At the centre of this site sat a glycine, a residue with no side chain, which left a stretch of backbone open to anything that could lie against it. It belonged to our target, a DUF1902 domain-containing protein from an unclassified Afifella, and the sequence used may be just one domain of that protein.

Here is the target: MTESSTHSIEITADWDPEARVWVAVSEDVPGLVVEARSVDTLVAEIEALIPQLLRANGHHSDAPAGIEYHLTAHVRSTLSAAA

And here is the starting design, a helical minibinder of 75 residues: SRRRARRLLRAVAAHAELLGGRFSEAVLENYASVLARAMGIELRPEEALREVFGDVPDPSVEEVLERLEEFVERQ

Modelled complex:
């Protein structure tokens, strides 16, 4: 996990069907917790927070292409038998 | 809403425990800001930081969790 040479940040977003929001977290960016009602807003907030949190945590990226992140969105739901 | 904030608090608490007590101001600001926003409270990040952690400089994991929980319950 510390051996990655890609500098790719993995972020997972899970849909909360009761609150009807996305909650995104990352173990690669300590403190990254974002909540938003749409993926568009979620992405905007993630992009604003990543550089701030990386700087605050002492992480420096040497990647020539800048900061790369990978957002994976998950929806887990159970349909009733009448579905 | 408070229900939404409580759900989010669980995610925040889990991440605070992973950090184990290395909390920059930016991390604390984000914790406070995301919970305030979930409750519909309009605070700038630095105001949220002061509101939640202003009387506890350099908080421990336990203090972070206590302050966040108090903030959510107080609203």
């Amino acid at each position: 996990m510390t051996e990655s040479s890609t500098h790719s940040i993995e972020i997972t977003a899970d849909w909360d069907p009761e609150a009807r929001v996305w909650v995104a977290v990352s173990e690669d960016v300590p403190g990254l917790v974002v909540e938003a009602r749409s993926v568009d807003t979620l992405v905007a907030e993630i992009e604003a927070l990543i550089p701030q949190l990386l700087r605050a945590n002492g992480h420096h990226s040497d990647a020539p292409a800048g900061i790369e992140y990978h957002l994976t969105a998950h929806v887990r739901s159970t349909l009733s038998a009448a579905a | 809403s408070r229900r939404r904030a409580r759900r989010l608090l669980r995610a925040v608490a889990a991440h605070a425990e992973l950090l184990g007590g290395r909390f920059s101001e930016a991390v604390l600001e984000n914790y406070a800001s995301v919970l305030a926003r979930a409750m519909g409270i309009e605070l700038r990040p630095e105001e949220a930081l002061r509101e939640v952690f202003g009387d506890v400089p350099d908080p421990s994991v336990e203090e972070v969790l206590e302050r966040l929980e108090e903030f959510v319950e107080r609203q």

The structures were all computed, and every outcome came from a prediction about the interface, with no affinity ever measured.

That glycine was the target's Gly31, in a loop running from Pro30 to Val33. The binder's first helix reached from this loop across strands carrying Asp16, Val23 and Glu35, while its second lay between the loop and a target helix bearing Glu45, Leu49 and Ala56. Each mutant was built on the best design so far and compared with it. I'll call that design the reference.

We begin with V12A and H15K, at two binder residues that both rested on the target's Val33. Predicted binding was weaker, and the mutant had no reliable pose. Alanine offers less greasy surface and lysine brings a charge beside a hydrophobic residue, so either could have been responsible.

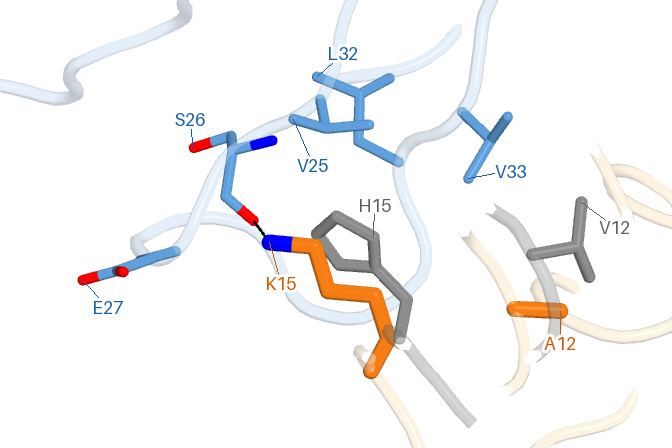
H15K and V12A near the target's Val25, Glu27 and Val33, with old side chains in gray, new ones in orange and target residues in blue. In every panel, a dashed line is a polar contact in that particular model; the discussion ignores those that don't recur across predictions.

Next came V27T and N30D. The binder's Val27 lay against the target's Gly31, while its Asn30 hydrogen-bonded to the backbone of Gly31 and Val33 and touched Leu49. Predicted affinity fell sharply. Again no trustworthy pose emerged. Asparagine's amide can donate hydrogen bonds and aspartate's carboxylate cannot, a plausible cause, though threonine also made a nonpolar contact more polar.

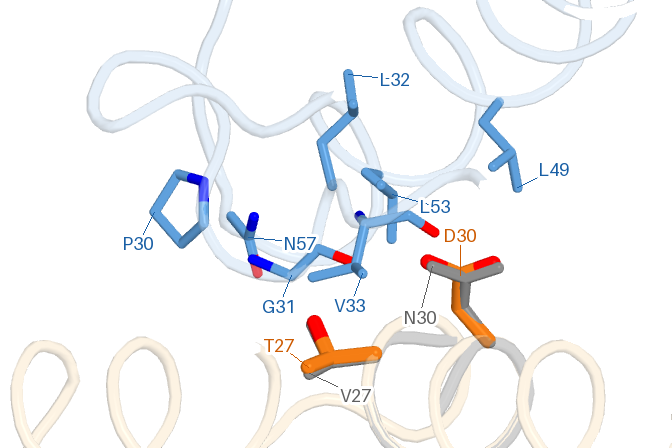
N30D and V27T, laid onto the earlier design's pose, beside the target's Gly31, Val33 and Leu49.

H15Q and L19M changed the binder's histidine on the target's Val33 and its leucine on Pro30. The modelled interaction got stronger, and this mutant became the reference. Methionine kept the proline contact, while glutamine settled on Gly31 and hydrogen-bonded to the target backbone at Ser26, Gly31 and Leu32. Those bonds are a tempting explanation, but the two mutations were not tested apart.

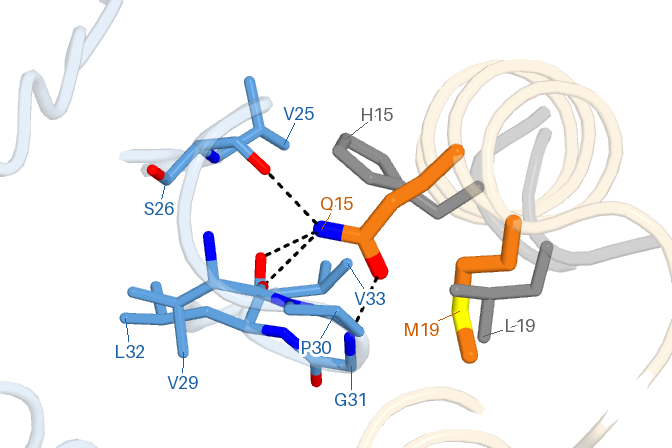
H15Q and L19M with the target's Ser26, Pro30, Gly31 and Leu32.

L8Y replaced a binder leucine nestled against the target's Val23 and Glu35. This was predicted to weaken binding greatly. Tyrosine found no stable partner, probably because its long, rigid ring did not fit between helix and strands.

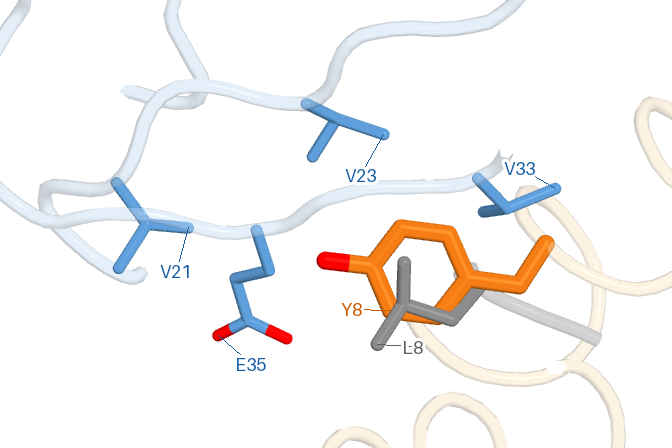
L8Y facing the target's Val23 and Glu35.

V27L added a carbon to the binder's valine on the target's Gly31. Predicted binding was much weaker, and the complex could not be placed with confidence. Leucine is just as hydrophobic, so the likely trouble was shape: it branches farther from the backbone and reaches farther out.

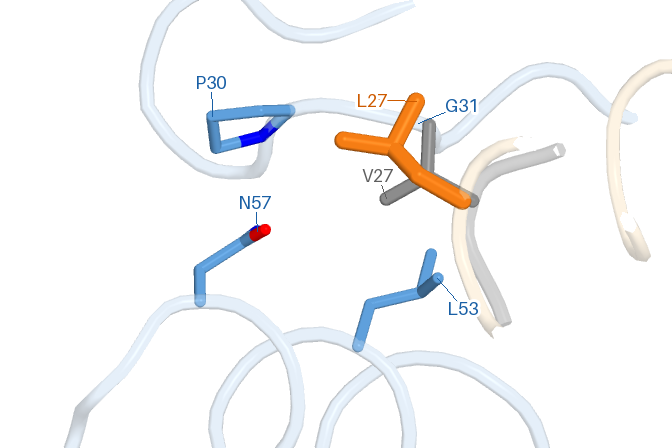
V27L beside the target's Pro30, Gly31 and Leu53.

Then came V34N with E69R. The binder's Val34 only grazed the target's Val33 and Glu35 in the reference, and its Glu69 had no regular partner. The modelled interaction got far weaker. Asparagine gained a hydrogen bond to the Val33 backbone and arginine stayed out of contact, but the binder's Leu8 lost Val23 and Glu35. The new bond may have come at the price of shifting the first helix, although the distant charge reversal cannot be excluded.

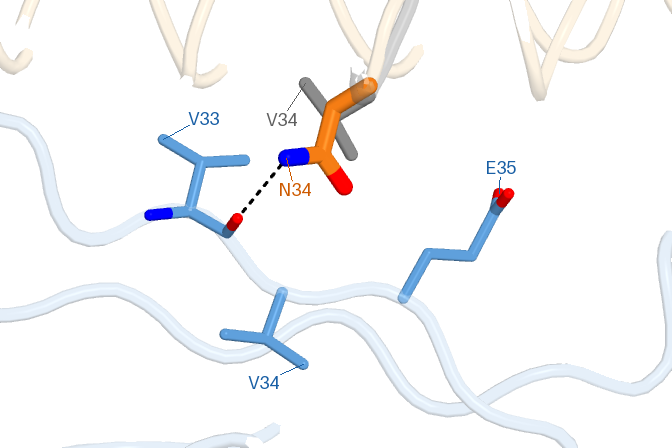
V34N next to the target's Val33, Val34 and Glu35.

Y31S removed the binder's aromatic ring from the target's Gly31. Predicted affinity dropped steeply. Serine made no lasting contact, and a new touch between the binder's Val34 and the target's Val33 did not compensate. Bare backbone can make a good seat for a broad side chain, and serine was presumably too short to reach it.

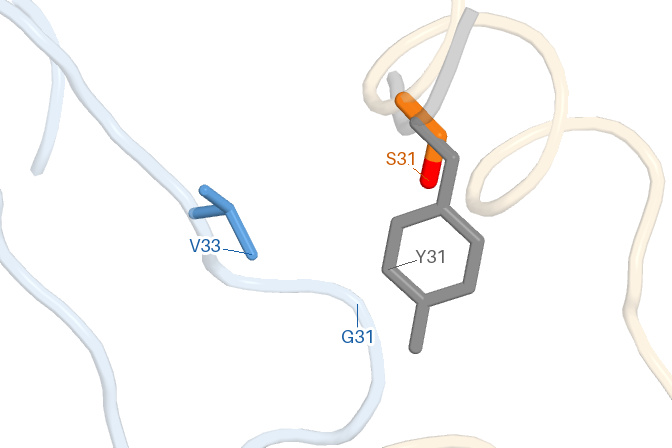
Y31S with the target's Gly31 and Val33.

A26E and Y31M changed that same tyrosine along with a binder alanine that just brushed the target's Leu53 and Ala56. Together they were predicted to weaken binding. Glutamate leaned on Ala56, but methionine found no hold. The binder's Val27 also left Gly31, and its Gln15 and Ser24 lost hydrogen bonds to the target's Leu32 and Asn57, respectively, suggesting that the fit around the loop had loosened.

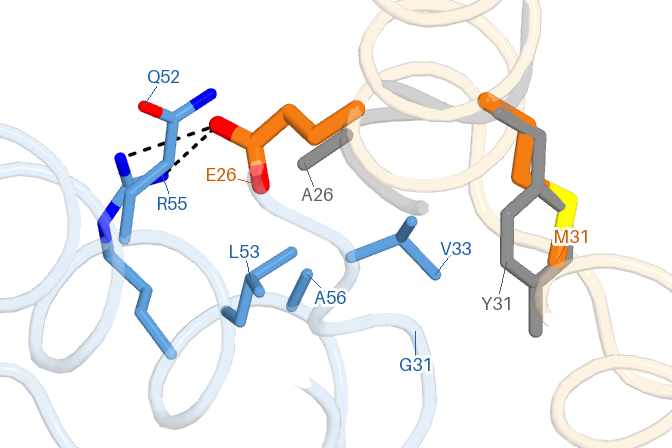
A26E and Y31M near the target's Gly31, Leu53 and Ala56.

With L8Y and Y31N, the binder gave up its leucine on the target's Val23 and Glu35 and its tyrosine on Gly31. Predicted binding was far weaker, with no dependable pose. Since L8Y had been so costly alone, this said little about asparagine.

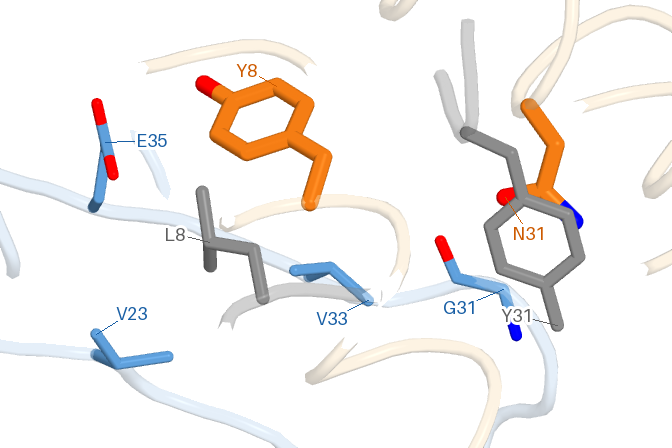
L8Y and Y31N with the target's Val23, Gly31 and Glu35.

L18A and Y31H shortened the binder's leucine on the target's Glu27 and put a smaller ring in place of the tyrosine on Gly31. Predicted affinity fell. Histidine did stay on the glycine, and the binder's Val34 picked up the target's Val33, but alanine no longer reached Glu27. Lost surface at either position could account for the result.

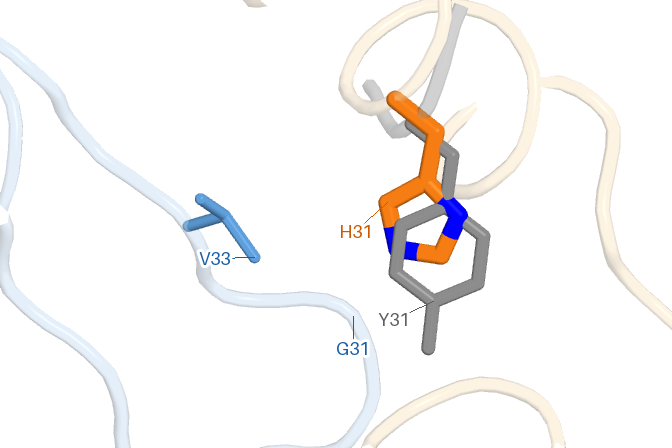
Y31H beside the target's Gly31 and Val33.

M19H and N30M altered the binder's methionine on the target's Pro30 and the asparagine bonded to the loop backbone. The modelled interaction got weaker. Histidine still touched Pro30, and the new methionine lay against Gly31 and Leu49, but the backbone bonds were gone, and the binder's Ser24 came off the target's Ala56. Nonpolar contact may have been a poor substitute for those bonds, though histidine could share the blame.

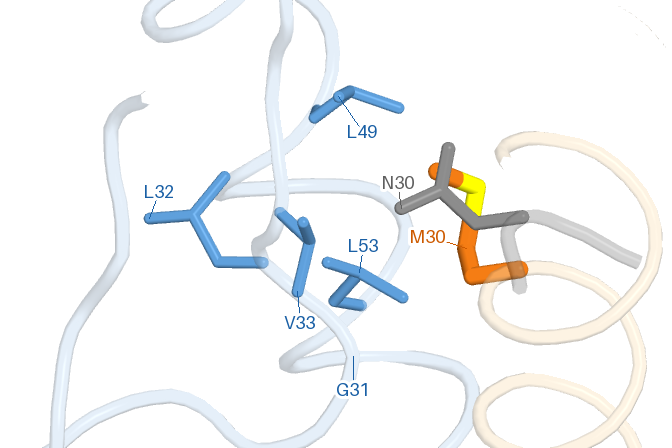
N30M among the target's Gly31, Val33 and Leu49.

L8V and L18R exchanged two binder leucines, one on the target's Val23 and Glu35, the other on Glu27. Predicted affinity rose substantially, making this the new reference. Valine kept only Glu35, while arginine lay along Glu27 and formed a salt bridge with it. The binder's Arg3, Arg4 and Arg7 also gained contacts with the target's Ala19, Val21 and Val23, respectively. Perhaps the smaller residue let the helix settle closer while arginine answered an acid, but I cannot divide the credit.

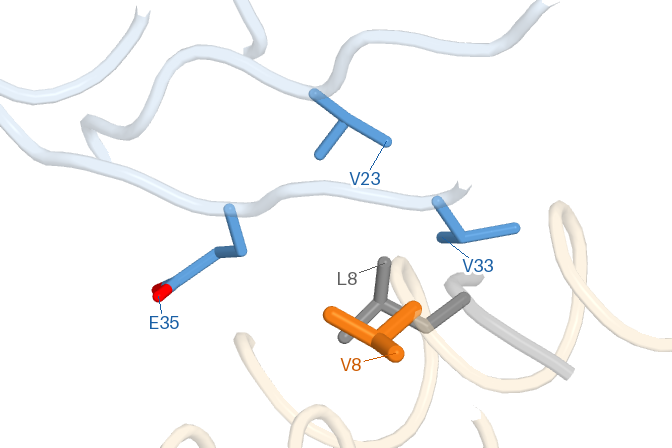
L8V facing the target's Val23, Val33 and Glu35.

Q15D stood alone, replacing the binder's glutamine that touched the target's Gly31 and bonded to the backbone of Ser26, Gly31 and Leu32. It was predicted to strengthen binding and was carried forward. Aspartate kept just the Gly31 bond and rested on Val33, while the binder's Val34 gained the target's Glu35. The contacts do not really explain the gain, though a shorter side chain may have fitted more closely. Evidently a richer hydrogen-bond network was no guarantee of a better prediction.

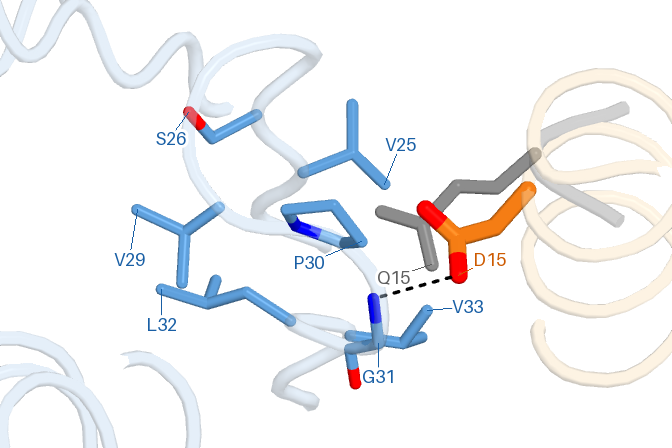
Q15D beside the target's Ser26, Gly31, Leu32 and Val33.

V27I and R50E paired a change at the binder's valine on the target's Gly31 with a charge reversal at an arginine that had no consistent target contact. Predicted binding was weaker. Isoleucine covered both Pro30 and Gly31, glutamate stayed out of contact, and the binder's Val34 lost the target's Glu35. This mutant alone could not tell us which mutation mattered.

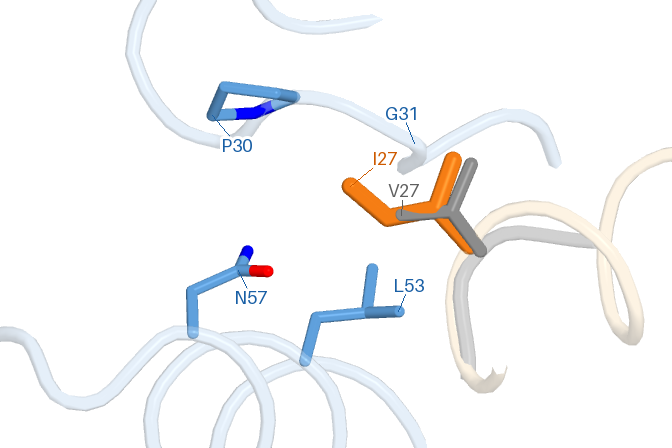
V27I with the target's Pro30, Gly31 and Leu53.

V27I then appeared with R37K, changing the valine on Gly31 and the binder's arginine that formed a salt bridge with the target's Glu45. Predicted affinity was essentially unchanged, so the reference stayed. Isoleucine again covered Pro30 and Gly31. Lysine bridged to both Glu35 and Glu45 and bonded to the backbone of Glu35, which the binder's Ala38 now touched too. Isoleucine branches where valine does, which may be why it seemed tolerated where leucine was not.

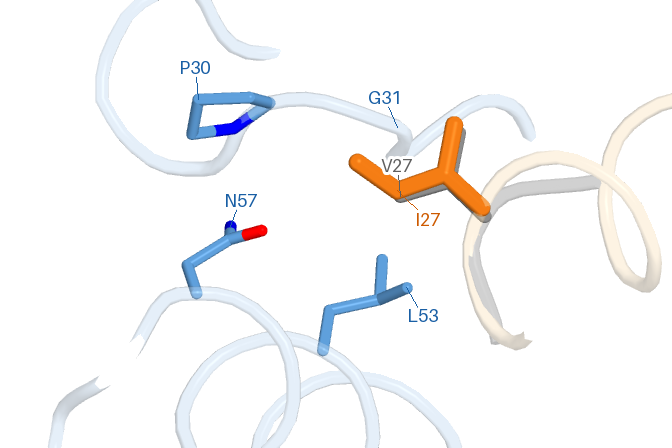
V27I against the target's Pro30 and Gly31, with Leu53 and Asn57 also drawn.

R37K with R50E combined changes at the binder's partner for Glu45 and its noncontacting arginine. The modelled interaction got weaker. Lysine held the target's Glu45 and the Glu35 backbone, glutamate again had no partner, and contacts along the binder's first helix were reshuffled. R50E had now featured in two losses. It may have made the binder less attractive to this acidic target, or disturbed the binder's own fold.

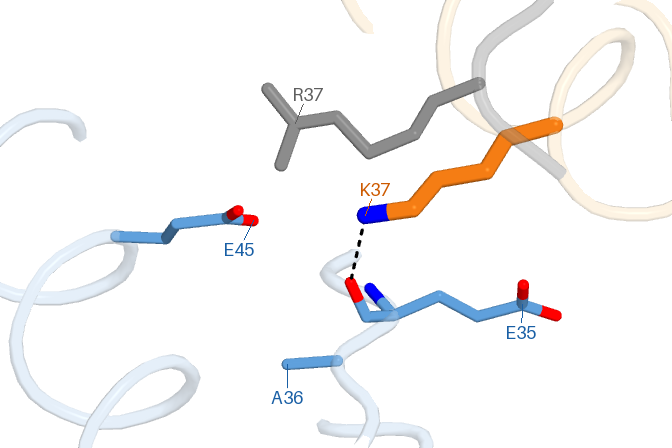
R37K between the target's Glu35 and Glu45.

R37K and E42R changed the arginine on the target's Glu45 and a binder loop glutamate with no steady partner. Predicted binding stayed about level. Lysine reached both Glu35 and Glu45, while the new arginine engaged nothing, so extra positive charge was apparently not enough in itself.

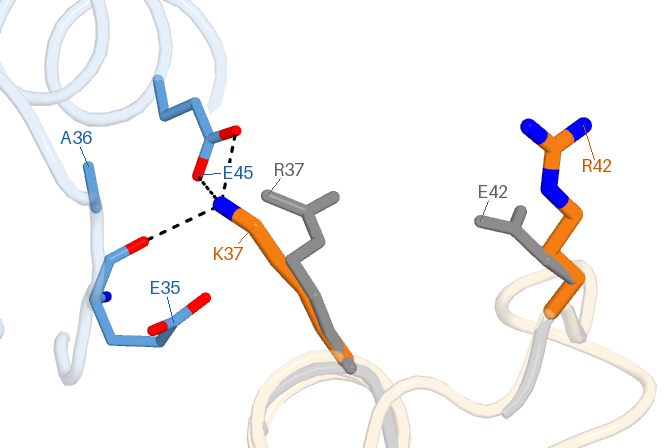
R37K and E42R with the target's Glu35, Ala36 and Glu45.

N30D and R37L replaced the binder's asparagine on the loop backbone and its arginine on the target's Glu45. Predicted affinity fell a long way. Aspartate only skimmed the loop, Leu49 and Leu53, with no backbone bonds. Leucine touched Glu35 but could form no salt bridge, and the binder's Val34 lost Glu35. Two polar anchors had gone at once, and either loss could have mattered.

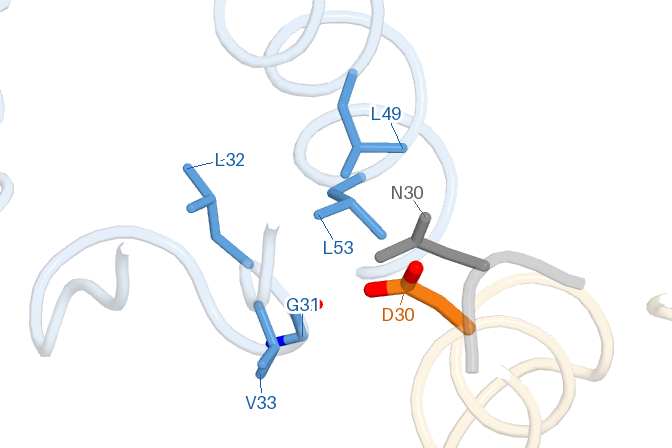
N30D near the target's Gly31, Val33, Leu49 and Leu53.

R37K and Q75N changed the arginine on the target's Glu45 and the binder's terminal glutamine, which had no stable contact. The modelled interaction held about steady, and the reference was kept. Lysine again bridged Glu35 and Glu45, and asparagine stayed uninvolved. It seems either positive side chain could serve here.

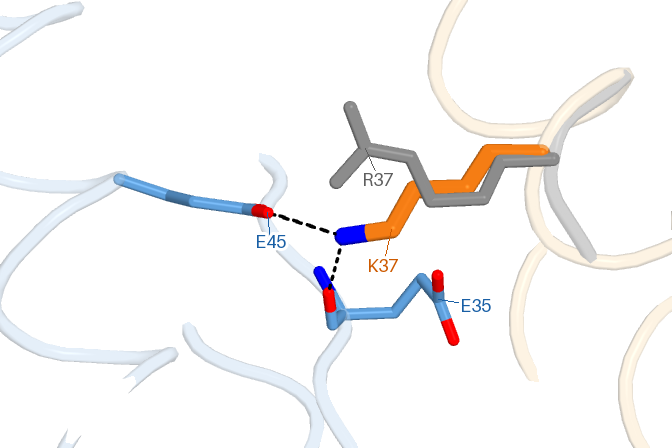
R37K alongside the target's Glu35 and Glu45.

The best design was therefore the one reached with Q15D, carrying L8V, H15D, L18R and L19M relative to the start. Its predicted binding was far stronger than the starting design's, and its interface was modelled with confidence.

Its sequence was: SRRRARRVLRAVAADAERMGGRFSEAVLENYASVLARAMGIELRPEEALREVFGDVPDPSVEEVLERLEEFVERQ

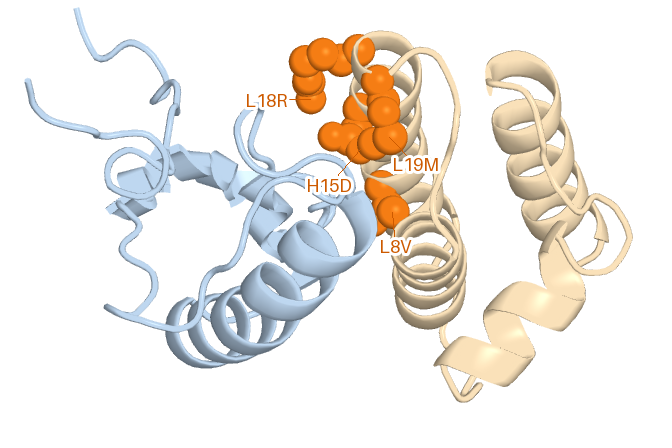
The whole final complex, with the target in pale blue, the binder in pale orange and side chains that differ from the start as orange spheres.

So what did this target want? The predictions favored a close fit around its Gly31 loop, with a valine-like branch at binder position 27, tyrosine at 31, and an asparagine at 30 to bond with the backbone. They favored a short polar residue at 15, aspartate over glutamine, with nonpolar residues kept at 12, 19 and 34, though those three were only changed alongside others.

Toward the target's acids, the predictions favored arginines at binder positions 4 and 7, never varied here, and arginine or lysine at 37 for Glu45. They also favored a compact valine at 8 together with arginine at 18, facing Glu27, although that salt bridge did not persist in the final model. The clearest things to avoid were tyrosine at 8, leucine at 27 and serine at 31, followed, on evidence from paired mutations, by giving up the amide at 30 or putting an acid at 50.